An exposed leucine lies midway along a helix of the Bdellovibrio endonuclease, at the centre of a nonpolar patch bordered by lysines, arginines and an aspartate. This patch is the target site for a 63-residue minibinder. All structures and binding outcomes described here are computational estimates, and none has been measured.

The target sequence is: MIKYYQLKCCHLLGQRVKTPFAEVDLLFKTPRQTLLMVEVKTTNLSDFQPFRITKKQKARLVRAMLFLAARWDVLVEIHWAFVTKDGEITVFEDISD

The starting binder sequence is: PRHYEFGGVTLDVYQDPDDPNAFELVRRRTGRRAYRFNVTMDEAELRAVIADLAPAIEAEGLQ

A model of the two together, with the target as the first chain:
């Protein structure tokens, strides 16, 4: 997952980054000088089906997103990265465009 | 739009008239550019998010 974003010119700032509201799986700085929070989900399926993001997890990450944005005075984005057992990656960006 | 102020930051929340779960949040700080965030979630949950956010930001001491 990290290499996927590094090929997009994102710089890894940390893994399992703690905030008051959530532990962020991966945190990157994008080439647009924004922060990117990535939540990584894996599945046992060889073909990915849309993963249902729970309301609680979404709210937790939105809290963390807004906290980080205020703390560092920067735009923060969230990606949901789904990885199949075959290594296929699907990214959803519907929380923060 | 709903208006919130905390820690020298203002947050304006605009609900999409065509989607009650779609929101645009505009965060402003004096002397800084505004940032726009688009989120999709229940309105009640978003209000709870903002309520939790305010004391955490004030506790961290945004200077």
């Amino acid at each position: 997952m990290i290499k996927y974003y590094q090929l997009k010119c994102c710089h890894l700032l940390g893994q399992r980054v703690k905030t008051p509201f959530a532990e962020v799986d991966l945190l990157f700085k994008t080439p647009r000088q924004t922060l990117l929070m990535v939540e990584v989900k894996t599945t046992n399926l060889s073909d990915f089906q849309p993963f249902r993001i729970t309301k609680k997890q979404k709210a937790r990450l939105v809290r963390a997103m807004l906290f980080l944005a205020a703390r560092w005075d920067v735009l923060v984005e969230i990606h949901w990265a789904f990885v199949t057992k075959d290594g296929e990656i699907t990214v959803f960006e519907d929380i923060s465009d | 739009p709903r208006h919130y102020e905390f820690g020298g930051v203002t947050l304006d929340v605009y609900q999409d008239p065509d989607d009650p779960n779609a929101f645009e949040l505009v965060r402003r700080r004096t002397g800084r550019r505004a940032y726009r965030f688009n989120v999709t979630m229940d309105e009640a949950e978003l209000r709870a998010v903002i309520a939790d956010l305010a004391p955490a930001i004030e506790a961290e001491g945004l200077q």

In the starting model, binder residues L25 on strand 3, F37 on strand 4 and L53 on the helix converge on that leucine, target L66. Around them, binder D42 pairs with target K55, binder D52 with target R63, and binder R27 and R32 with target D73. Each mutant carries one substitution in the binder and is compared with the parent, the best design up to that point.

With the parent as the baseline, G31N lowers predicted affinity for the target. Binder G31 lies in a loop and makes no steady contact with the target, yet the mutant cannot be placed on the site with confidence. Contacts do not explain the loss, although the loop may need a backbone conformation that glycine adopts more easily. G31 is retained.

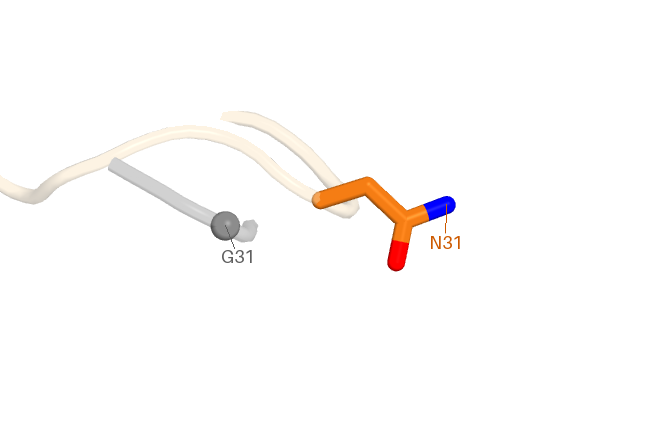
Close-up of G31N, with the old side chain in gray and the new one in orange; target residues, blue in the close-ups, are too distant to be drawn here. Dashes in these pictures mark polar contacts in a single prediction; a bond that most other predictions lack is treated as absent in the text.

When F37L is examined, predicted binding is diminished. In the parent, F37 reaches from strand 4 to target M65, L66, A69 and L75, whereas the mutant has no reliable bound arrangement. Leucine remains nonpolar but replaces a flat ring with a branched chain, which suggests that hydrophobicity alone is insufficient here. The parent stands.

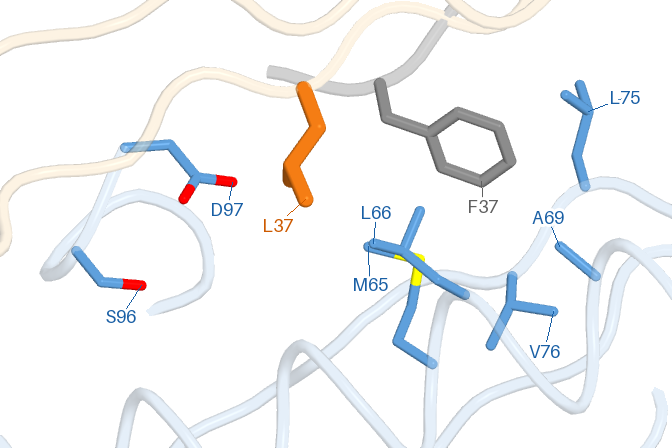
F37L beside target M65, L66, A69 and L75.

Engagement of the target by the N38E mutant is predicted to wane. Binder N38, on strand 4, forms a backbone-to-backbone hydrogen bond with target S96. Glutamate could in principle keep that bond, but the modelled complex becomes uncertain. One possible cause is repulsion between the new carboxylate and nearby target D94 and D97. N38 is kept.

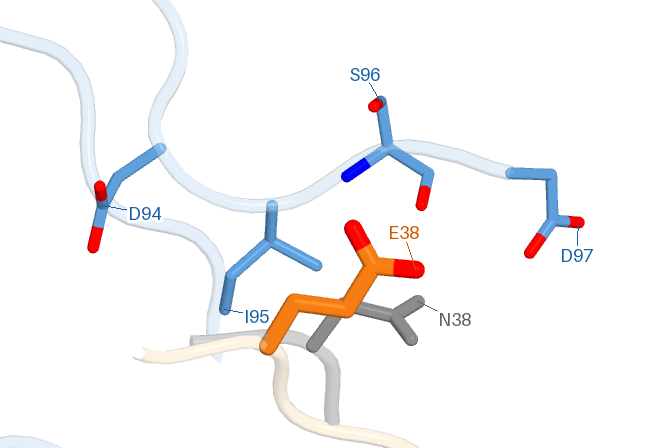
N38E with target D94, I95, S96 and D97.

Binding is evaluated for R27S, which hurts it in the prediction. From strand 3, binder R27 lies against target A69, hydrogen bonds to its backbone and forms a salt bridge with target D73. Serine is probably too short to reach this surface, and the mutant finds no convincing position on the target. The substitution is discarded.

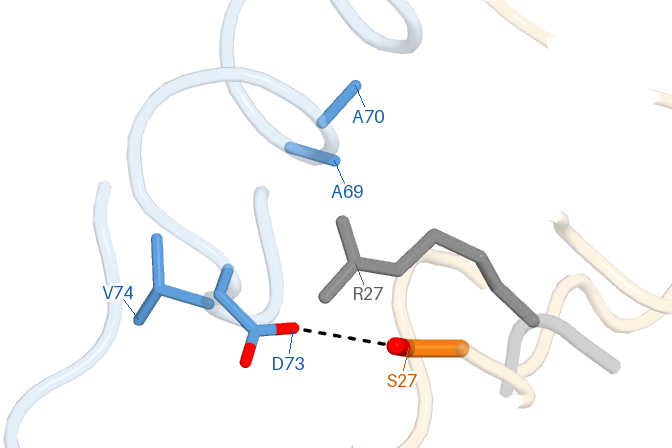
R27S with target A69, A70, D73 and V74.

For F37H, the predicted outcome is a large gain of affinity. Histidine keeps the contacts of phenylalanine with target M65 and L66, though not, in this model, those with A69 and L75. Nearby, binder R27 adds contact with target A70 and a hydrogen bond to the backbone of target V74. Binder R29 trades its hydrogen bond to target A70 for contact with D73, and binder V49 loses target A59. Taken with the leucine result, this suggests that a flat ring suits the position, and that a smaller, polar ring fits better where the nonpolar patch meets exposed target backbone. F37H becomes the parent.

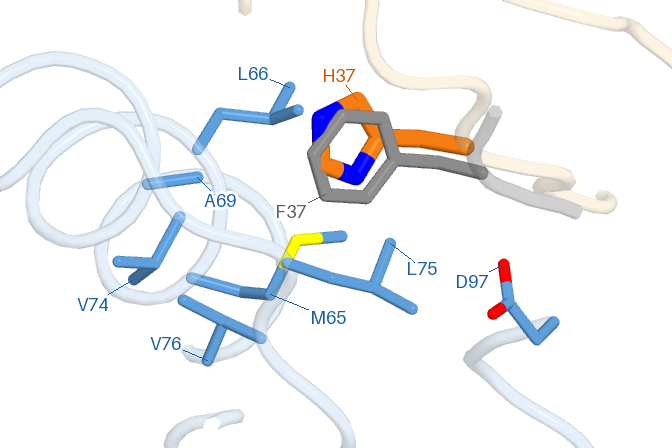
F37H among target M65, L66, A69, L75 and V76.

Incorporating T40Y is expected to reduce affinity. Binder position 40, at the end of strand 4, hydrogen bonds to target K58 through its backbone with either side chain. The only contact gained is a distant one, between binder A56 and target P20, so the contacts leave the decline unexplained. T40 stays.

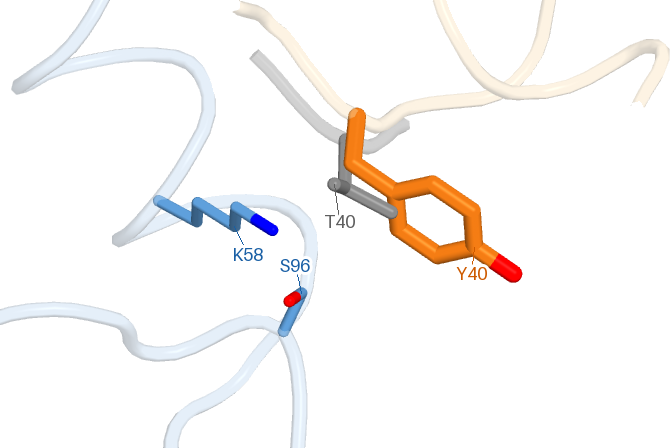
T40Y near target K58 and S96.

Relative to the parent, V49D sharply lowers predicted affinity. V49, on the binder helix, rests against target R63. Although aspartate might seem a natural partner for arginine, the mutant cannot be docked with any certainty. Target V62 and L66 are also close, so the likely cost is that of burying a charge in largely nonpolar surroundings. Valine is retained.

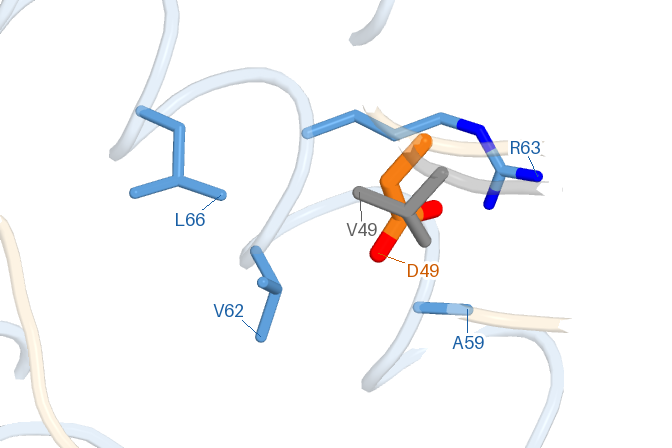
V49D laid onto the pose of the parent, with target A59, V62, R63 and L66.

Here D42E is examined, and modelled binding is enhanced by it. This binder loop residue forms a salt bridge with target K55 both before and after the substitution. The additional methylene of glutamate may let the carboxylate meet the lysine with less strain, although the contacts themselves show no difference. D42E joins F37H in the parent.

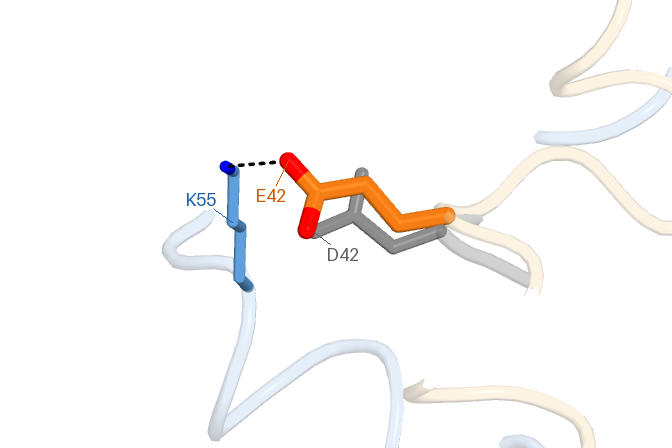
D42E and target K55.

Predicted engagement of the target by the A48R mutant persists essentially unchanged. A48, on the binder helix, only grazes target R63, and arginine does no more. The long side chain can presumably turn toward solvent, keeping the like charges apart. The substitution is not carried forward.

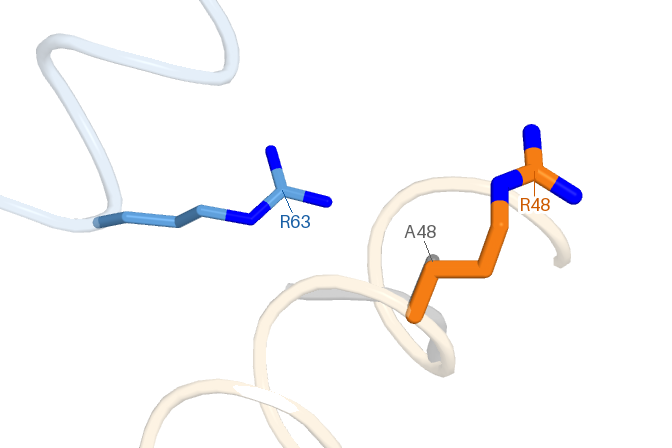
A48R beside target R63.

Evaluation of E42S indicates that it hurts computed binding. The salt bridge from binder E42 to target K55 disappears, and the short, neutral serine makes no lasting contact in its place. Binder R29 regains its hydrogen bond to the backbone of target A70, but this apparently does not compensate for the lost charge pair. E42 remains.

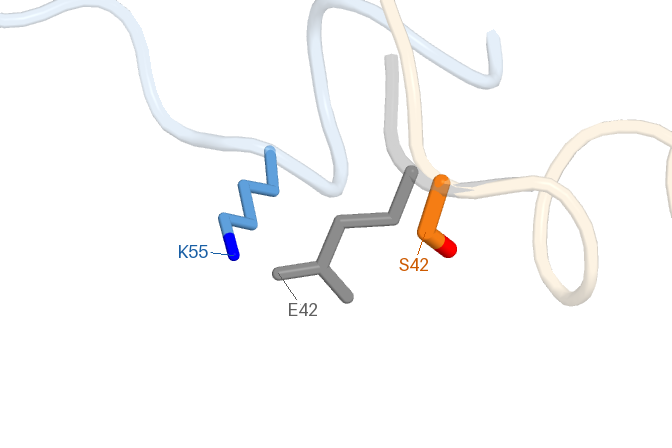
E42S with target K55.

The predicted outcome of D52E is a large loss of affinity. D52, on the binder helix, touches target F21 and R63 and forms a salt bridge with the latter. Glutamate keeps the interactions with R63 but loses F21, while binder R29 again picks up the backbone of target A70. The lengthening that helps at loop position 42 is thus unfavorable here, perhaps because a helix has less freedom to accommodate it. D52 is kept.

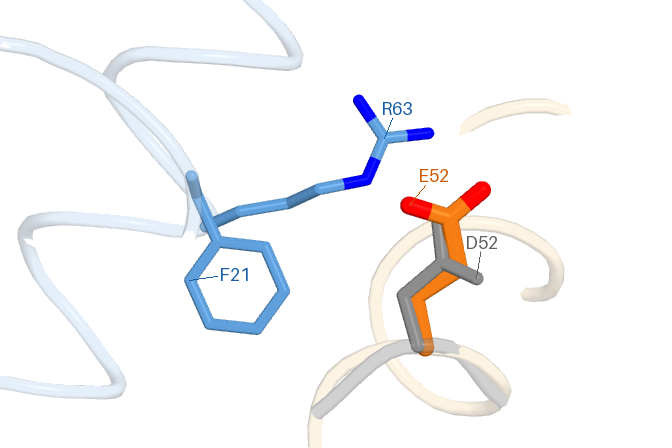
D52E with target F21 and R63.

Incorporating R27M is predicted to boost affinity. Methionine gives up the salt bridge with target D73 and the hydrogen bonds to the target backbone at A69 and V74, but it keeps contact with A69 and A70 and also reaches L66. Elsewhere, binder R32 gains contact with target D73, binder H37 settles against target M65, and binder R29 leaves D73 to hydrogen bond with the backbone of target A70. Since serine is unfavorable, the useful feature at position 27 appears to be a long nonpolar reach more than a charge. R27M is added to the parent.

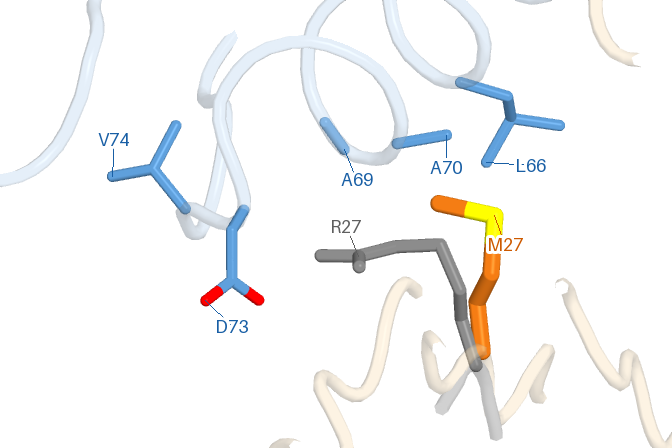
R27M with target L66, A69, A70, D73 and V74.

Against this parent, L53I keeps predicted affinity at about baseline. L53, on the binder helix, lies against target L66 and F67, whereas isoleucine meets target F21, R63 and L66. Binder I57 also loses target F67, and binder R29 gains target D73. The exchanges seem to cancel, and leucine is retained.

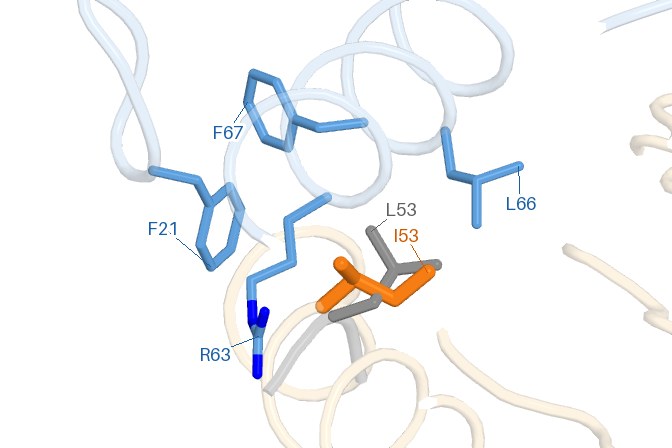
L53I among target F21, R63, L66 and F67.

When T40Q is examined, computed binding is largely unaffected. The hydrogen bond from the binder backbone to target K58 persists, and no other contact changes. Position 40 seems to tolerate a flexible polar side chain better than the bulky ring of tyrosine. The parent keeps threonine.

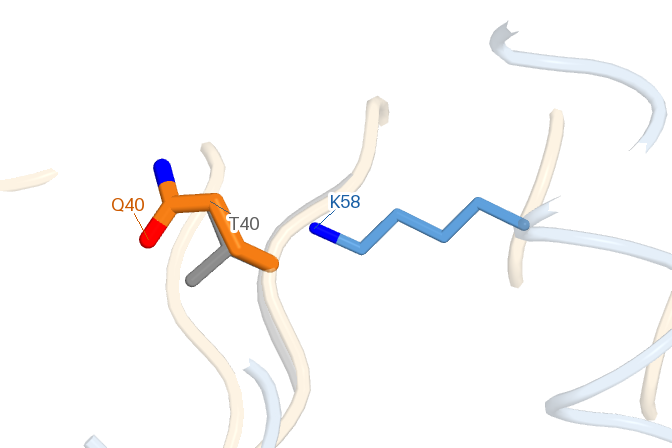
T40Q beside target K58.

Engagement of the target by the V9A mutant wanes markedly in the prediction. Binder V9, on strand 2, only brushes target A70, and alanine has no stable contact. The effects spread further, however: binder H37, I57 and L62 lose target L66, F67 and R71, respectively, while binder R29 gains target D73. Valine plausibly supports the packing between the binder's sheet and helix, and so positions the residues that face the target. V9 stays.

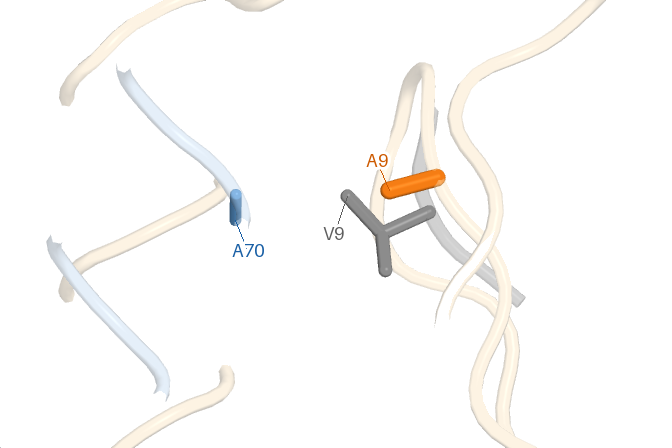
V9A near target A70.

Binding is evaluated for E42Q, which is predicted to hurt it severely. Glutamine has nearly the shape of binder E42 but cannot form its salt bridge with target K55, and the mutant has no dependable binding mode. Together with the aspartate and serine results, this points to a need for negative charge, although it does not explain why glutamine costs more than serine. The parent is unchanged.

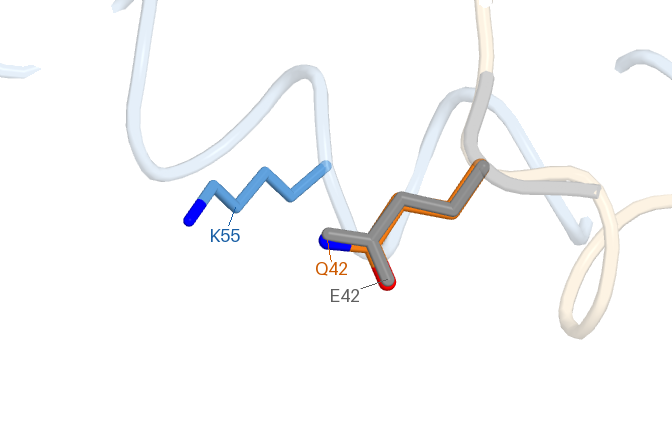
E42Q and target K55.

The best design overall is R27M/F37H/D42E, which has a confidently modelled interface and is predicted to bind far better than the starting design. Its sequence is: PRHYEFGGVTLDVYQDPDDPNAFELVMRRTGRRAYRHNVTMEEAELRAVIADLAPAIEAEGLQ

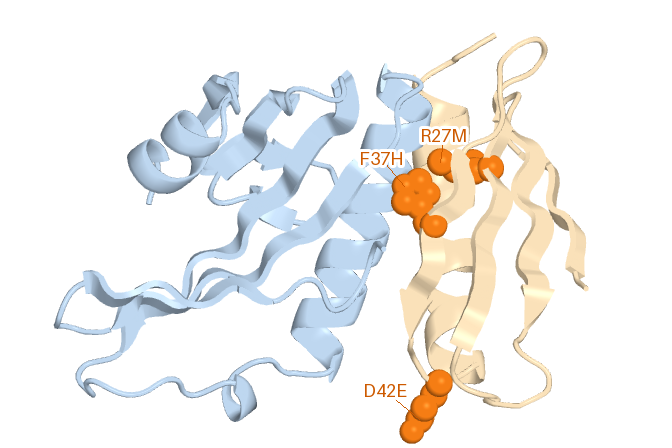
The final complex, with the target in pale blue, the binder in pale orange and the substituted side chains M27, H37 and E42 as orange spheres.

The predictions favor a binder that covers target L66 and its neighbors with nonpolar side chains. Binder L25, M27 and L53 provide this cover, with isoleucine tolerated at 53, and binder V49 lies alongside against target R63. At binder position 37, histidine is preferred to phenylalanine, and both to leucine. In the final model it touches target M65, L66 and L75 and hydrogen bonds to the backbone of target V76.

Around this centre, the predictions favor complementary charges of suitable length: glutamate at binder position 42 for target K55, and aspartate at 52 for target R63. Binder R32 and E60 also pair with target D73 and R71, respectively, although no mutant tests them. Away from direct contact, binder V9 and G31 are best preserved. The changes to avoid in the binder, according to the models, are a short side chain at 27, an acid at 38 or 49, a bulky ring at 40, a neutral residue at 42 and a longer acid at 52.